# Reading a KorA minibinder through its mutants

The target was the bacterial protein KorA.

Target sequence: MKMIEQNSVDIAFSQKAAREITVVMRSKREWYFTFIADDPVTGKPNKYTLLTQRGKLRTWADPKYLFKFLHERGVIYGNFKLNQDEKHETNKYSSNSSP

Starting minibinder: SEEEEIKARKRRKDIFLQAMIEIFDAAMKEKERLGDEAELEVSVEIYVEDGKVRKVKIKLESNVDAPRLVKKLEEIAEKYMKKIQ

Every structure and binding outcome here is a prediction, with no experimental measurement behind it.

## 1. K59N + E74S

Neither K59, on the binder's second strand, nor E74, on its second helix, steadily touched KorA. With both replaced, predicted affinity stayed about level, and the starting design remained the incumbent. The pose shifted, but the new residues made no steady contact either, which probably explained the tie.

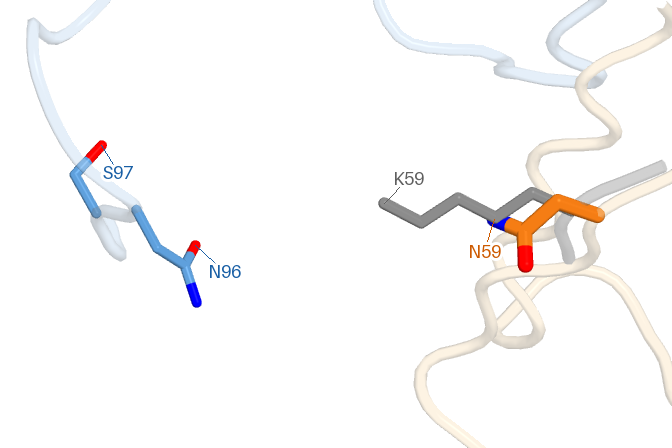
K59N near KorA's N96 and S97, with the old side chain gray, the new one orange and target residues blue. Throughout, dashed lines are the polar contacts of just the one model drawn; some don't hold up in repeat predictions, and the text doesn't count them.

## 2. I23A + D65E

I23, on the binder's first helix, and D65, in a loop, had no lasting target contacts. This mutant was predicted to be a far better binder and became the incumbent. A23 nestled against KorA's F80, and E65 reached its Y93. A smaller side chain may have let the helix settle while the longer acid bridged a gap, but neither substitution was tested alone.

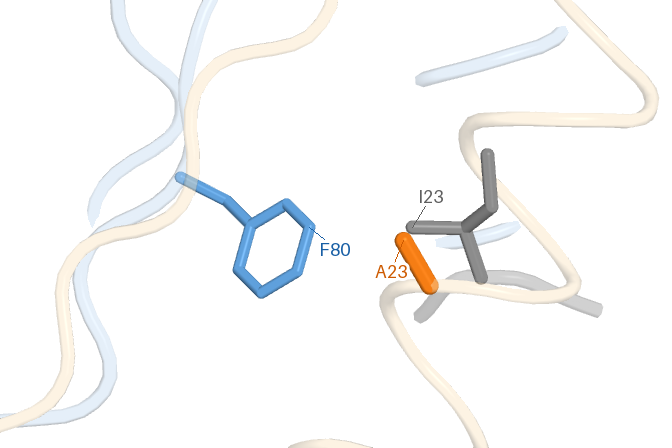
I23A beside KorA's F80.

## 3. F24W + A38V + E45W

First-helix F24 lay against KorA's W31, P63, K64, F67, F80 and L82. Loop residue A38 grazed target L82, and first-strand E45 rested on target Y77. With these substitutions, the binder was expected to bind less avidly, and the incumbent stayed.

W24 lost target L82, while V38 and W45 kept their partners. The salt bridge from binder D25 to target K64 also disappeared. Tryptophan may have crowded the helix, though the blame could be shared.

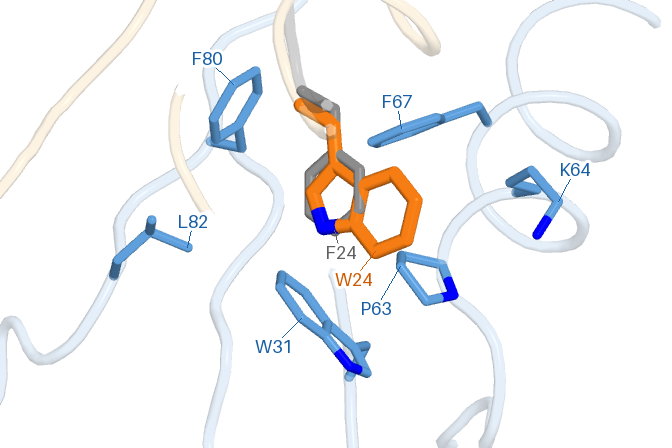
F24W among KorA's W31, P63, K64, F67, F80 and L82.

## 4. E45R

Here E45, resting on KorA's Y77, changed alone. Upon this charge reversal, the modelled complex formed about as readily, so the incumbent held. Arginine lay on the same ring, suggesting that charge mattered little there.

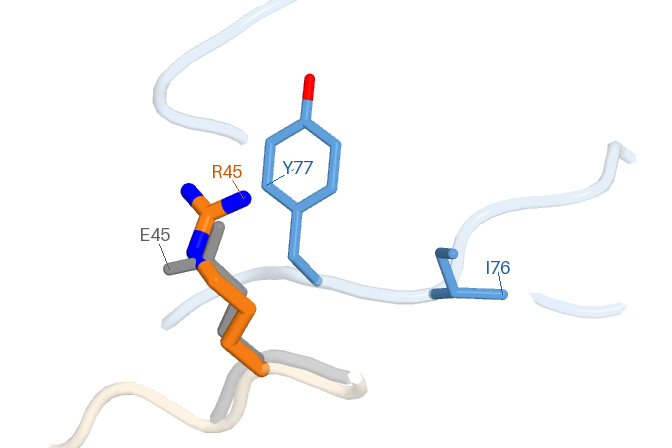
E45R beside KorA's I76 and Y77.

## 5. S43N + V56S

First-strand S43 touched KorA's N79, and second-strand V56 brushed its S97 and S98. The calculation suggested poorer binding, and the pair was dropped. N43 hydrogen-bonded to target N79 and the G78 backbone, but S56 made no steady contact, and binder I46 stopped packing against target I76. Losing valine, which favors strands, may have cost more than the new bonds repaid.

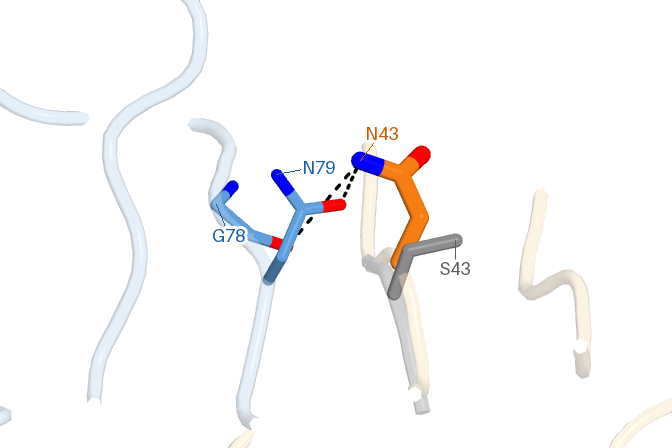
S43N with KorA's G78 and N79.

## 6. D25W + A77H

First-helix D25 formed a salt bridge with KorA's K64, and second-helix A77 sat against its S97. Set against the incumbent, this mutant's predicted binding was far inferior, and it was discarded. Neither replacement kept a steady target contact, and binder K31 and L40 lost interactions with target L82. The missing charge pair, or bulk where alanine had fitted, could have been responsible.

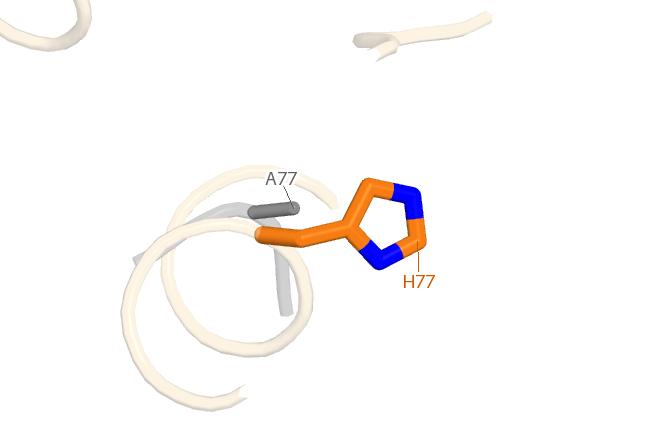
A77H, with the old binder laid onto the new pose and no target residue close enough to draw.

## 7. M28V + A38W

First-helix M28 leaned on KorA's L82, which loop residue A38 only skimmed. With both changed, predicted affinity fell, and the incumbent stayed. V28 still touched L82, while W38 merely grazed target N83. Valine suits helices less well than methionine, and the tryptophan apparently offered little in return.

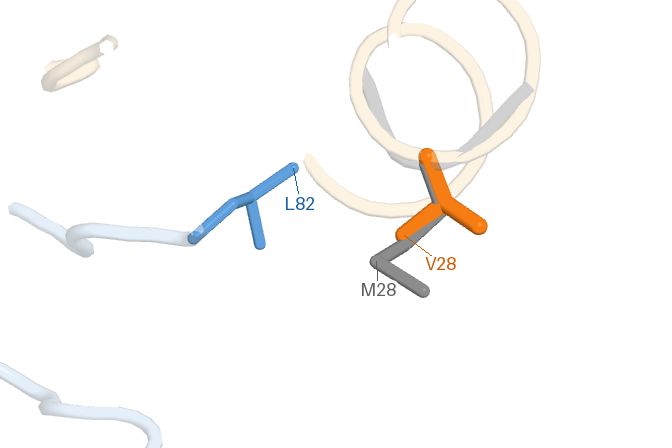
M28V beside KorA's L82.

## 8. I58H

Second-strand I58 hydrogen-bonded through its backbone to KorA's S97. The mutant was predicted to be a far worse binder and was rejected. H58 kept those bonds and even packed against S97, but first-helix contacts with target K64, H71 and G74 disappeared. The local contacts did not explain the drop; perhaps isoleucine supported the binder's fold in a way the more polar histidine could not.

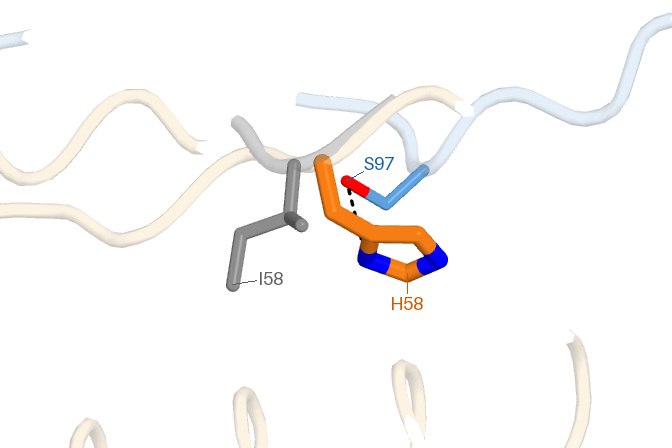
I58H beside KorA's S97.

## 9. F24N + E45R + K55G

Binder F24 covered the broad patch around KorA's W31, F67 and F80, E45 touched target Y77, and second-strand K55 brushed target S98. With these substitutions, the binder was expected to bind more avidly, and it became the incumbent.

N24 touched only target F67 and F80, R45 stayed on Y77, and G55 had no steady partner. Binder M28 reached target M25 and W31, though it had also done so in mutant 3. Since E45R alone had been neutral, the gain probably involved position 24 or 55, perhaps through reduced crowding.

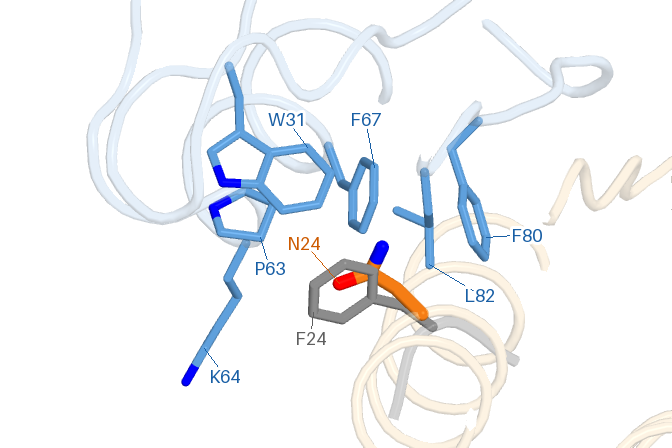
F24N among KorA's W31, P63, K64, F67, F80 and L82.

## 10. R45T + M81W

Binder R45 lay on KorA's Y77, and second-helix M81 on its P99. After substitution, the modelled complex formed about as readily, leaving the incumbent in place. Both replacements kept the same partners, suggesting that these contacts tolerated quite different shapes.

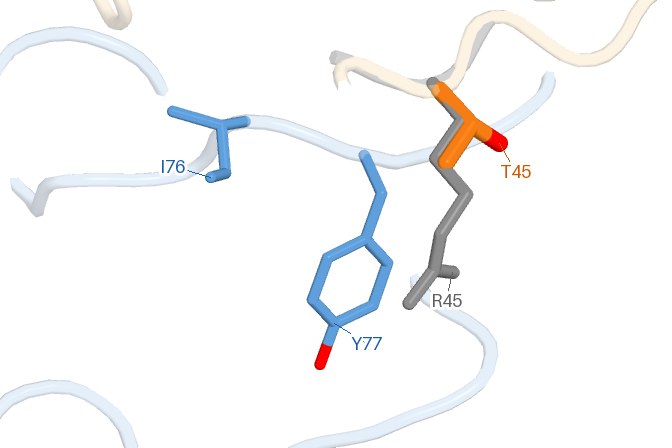
R45T beside KorA's I76 and Y77.

## 11. I21D + K57Y

First-helix I21 pressed against KorA's K64, and second-strand K57 against its S98. The prediction pointed to poorer binding, so neither substitution was kept. Both contacts survived, but binder E37 lost its salt bridge to target K87. Although aspartate beside lysine looks attractive, isoleucine may have better suited both the helix and the lysine's hydrocarbon stem.

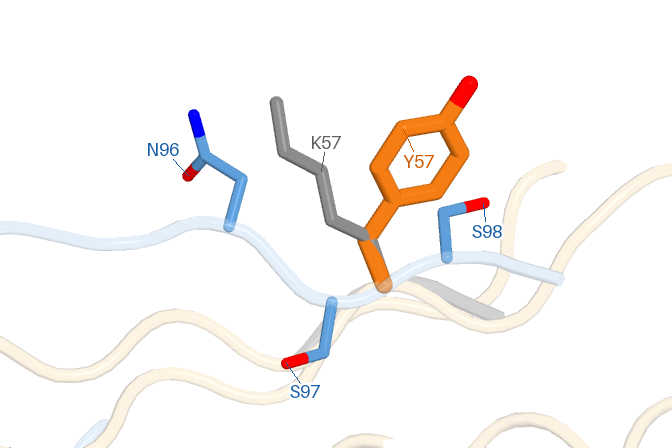
K57Y near KorA's N96, S97 and S98.

## 12. D14L + A27W + E61F

On the first helix, D14 grazed KorA's H71 and A27 sat against its F80, while second-strand E61 skimmed its Y93 and S94. Compared with the incumbent, computed binding was far inferior, and the mutant was set aside.

L14 lost contact, W27 met target M25 and W31 instead of F80, and F61 lay on target N91 and S94. Binder L40 lost its backbone hydrogen bond to target L82, so the tryptophan may have wedged the paired strands apart.

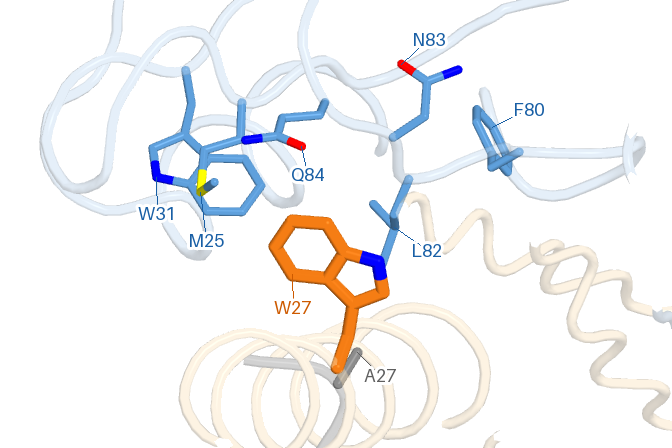
A27W among KorA's M25, W31, F80, L82, N83 and Q84.

## 13. R12A

First-helix R12 had no steady partner on KorA. With alanine there, predicted affinity rose sharply, giving a new incumbent. A12 tucked against target I76, and binder F16 reached target G78. Replacing a long, charged side chain with a methyl group probably let the helix fit more closely against this nonpolar spot.

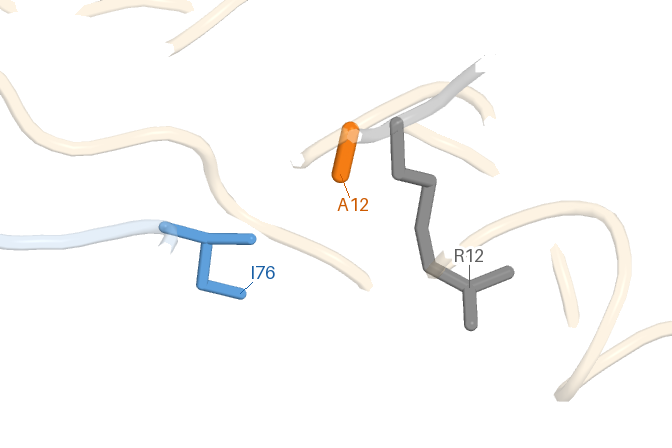
R12A beside KorA's I76.

## 14. K31L + E39D + E41K

First-helix K31 touched KorA's M25 and L82, hydrogen-bonding to the latter's backbone. Loop residue E39 met target N83, and first-strand E41 bonded to target N79 and leaned on K81. The mutant was predicted to be about as good a binder as the incumbent, which stayed.

L31 kept only the L82 packing, D39 added a hydrogen bond to target H88, and K41 touched N79 and K81 without hydrogen bonding. Gains and losses may have cancelled.

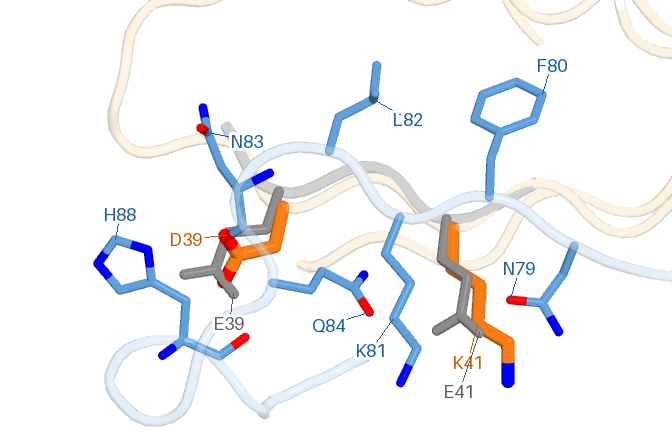
E39D + E41K along KorA's N79 to Q84, with its H88.

## 15. D14T + N63V

Binder D14 now hydrogen-bonded to KorA's H71, and loop residue N63 brushed its N91 and Y93. With both replaced, the binder was expected to bind much as before, and the incumbent held. T14 only grazed H71 and V63 only Y93, suggesting that the hydrogen bond was dispensable.

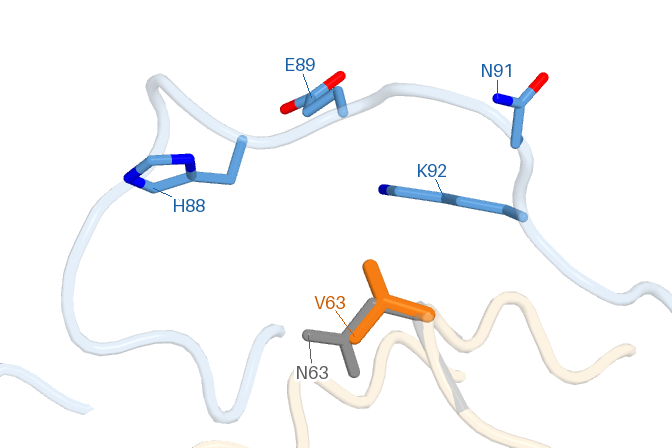
N63V near KorA's H88, E89, N91 and K92.

## 16. A12M + R45I + K59S

Binder A12 sat against KorA's I76 and R45 against its Y77, while K59 skimmed its S94 and S95. Upon these substitutions, the modelled complex formed less readily, and they were dropped. M12 and I45 kept their partners, whereas S59 had none. Positions 45 and 59 had tolerated other changes, making renewed bulk at 12 the likeliest cause.

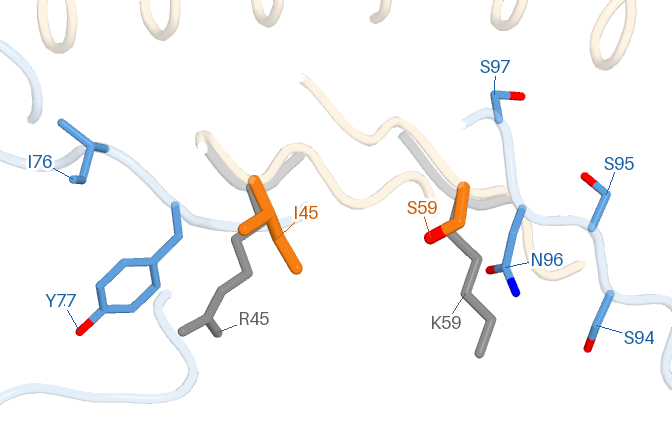
R45I + K59S with KorA's I76, Y77 and S94 to S97.

## 17. Y47F + K59A

First-strand Y47 had no lasting target contact, and K59 lightly touched KorA's S94 and S95. The calculation suggested essentially unchanged binding, so the incumbent remained. Neither replacement engaged KorA, and the lost hydroxyl and charge had apparently contributed little.

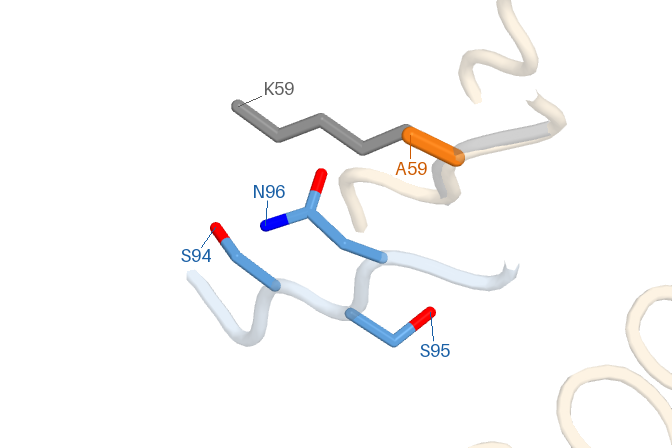
K59A near KorA's S94, S95 and N96.

## 18. L17V + R45N + G55W

First-helix L17 lay against KorA's F67, K68 and H71, R45 touched its Y77, and G55 had no steady partner. Set against the incumbent, predicted binding was about equal, and the mutant was not adopted. V17 and N45 preserved those contacts, while W55 reached target P99 without evident benefit. A smaller hydrophobic residue seemed sufficient at 17.

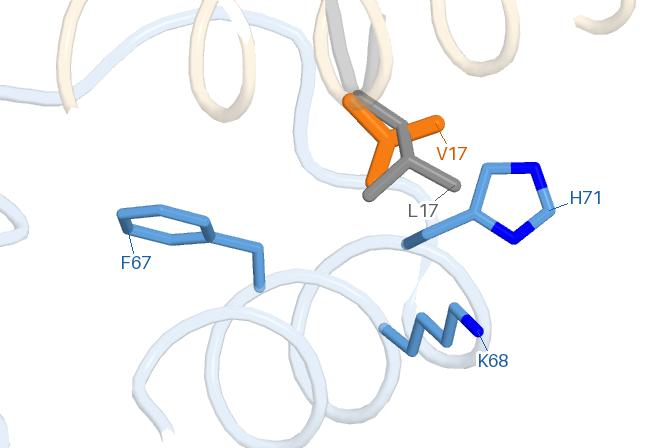
L17V beside KorA's F67, K68 and H71.

## What KorA wants from a binder

The best design was mutant 13, carrying R12A + I23A + F24N + E45R + K55G + D65E. It had a confidently modelled interface and was predicted to bind far better than the start.

Final sequence: SEEEEIKARKRAKDIFLQAMIEANDAAMKEKERLGDEAELEVSVRIYVEDGKVRGVKIKLESNVEAPRLVKKLEEIAEKYMKKIQ

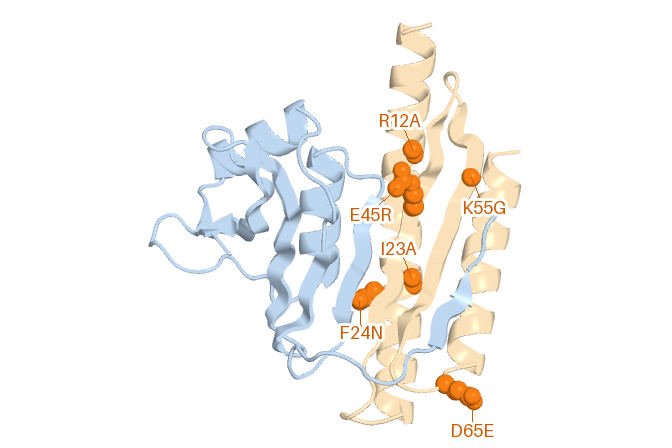
The final complex, with KorA pale blue, the binder pale orange and side chains that differ from the start as orange spheres.

The predictions favored backbone pairing along both binder strands: L40, V42, V44 and I46 with KorA's L82, F80, G78 and I76, and I58, L60 and S62 with its S97, S95 and Y93. On the first helix, hydrophobic F16, L17, M20 and M28 covered the target surface around I76, F67, F80 and W31.

They also favored small side chains on that helix. The clearest case was alanine at 12, while support for alanine at 23 and 27 and asparagine at 24 came from combined substitutions. The same caveat applied to keeping isoleucine at 21, aspartate at 25 and alanine at 77, and to placing glutamate at 65 against target Y93. Binder positions 45 and 59 tolerated varied chemistry.

The predictions argued against histidine in place of binder I58 and, less directly, against methionine at 12 or tryptophan at 24, 25 or 27. Overall, they favored a close-fitting helix and intact strand pairing over larger side chains that simply reached more of KorA.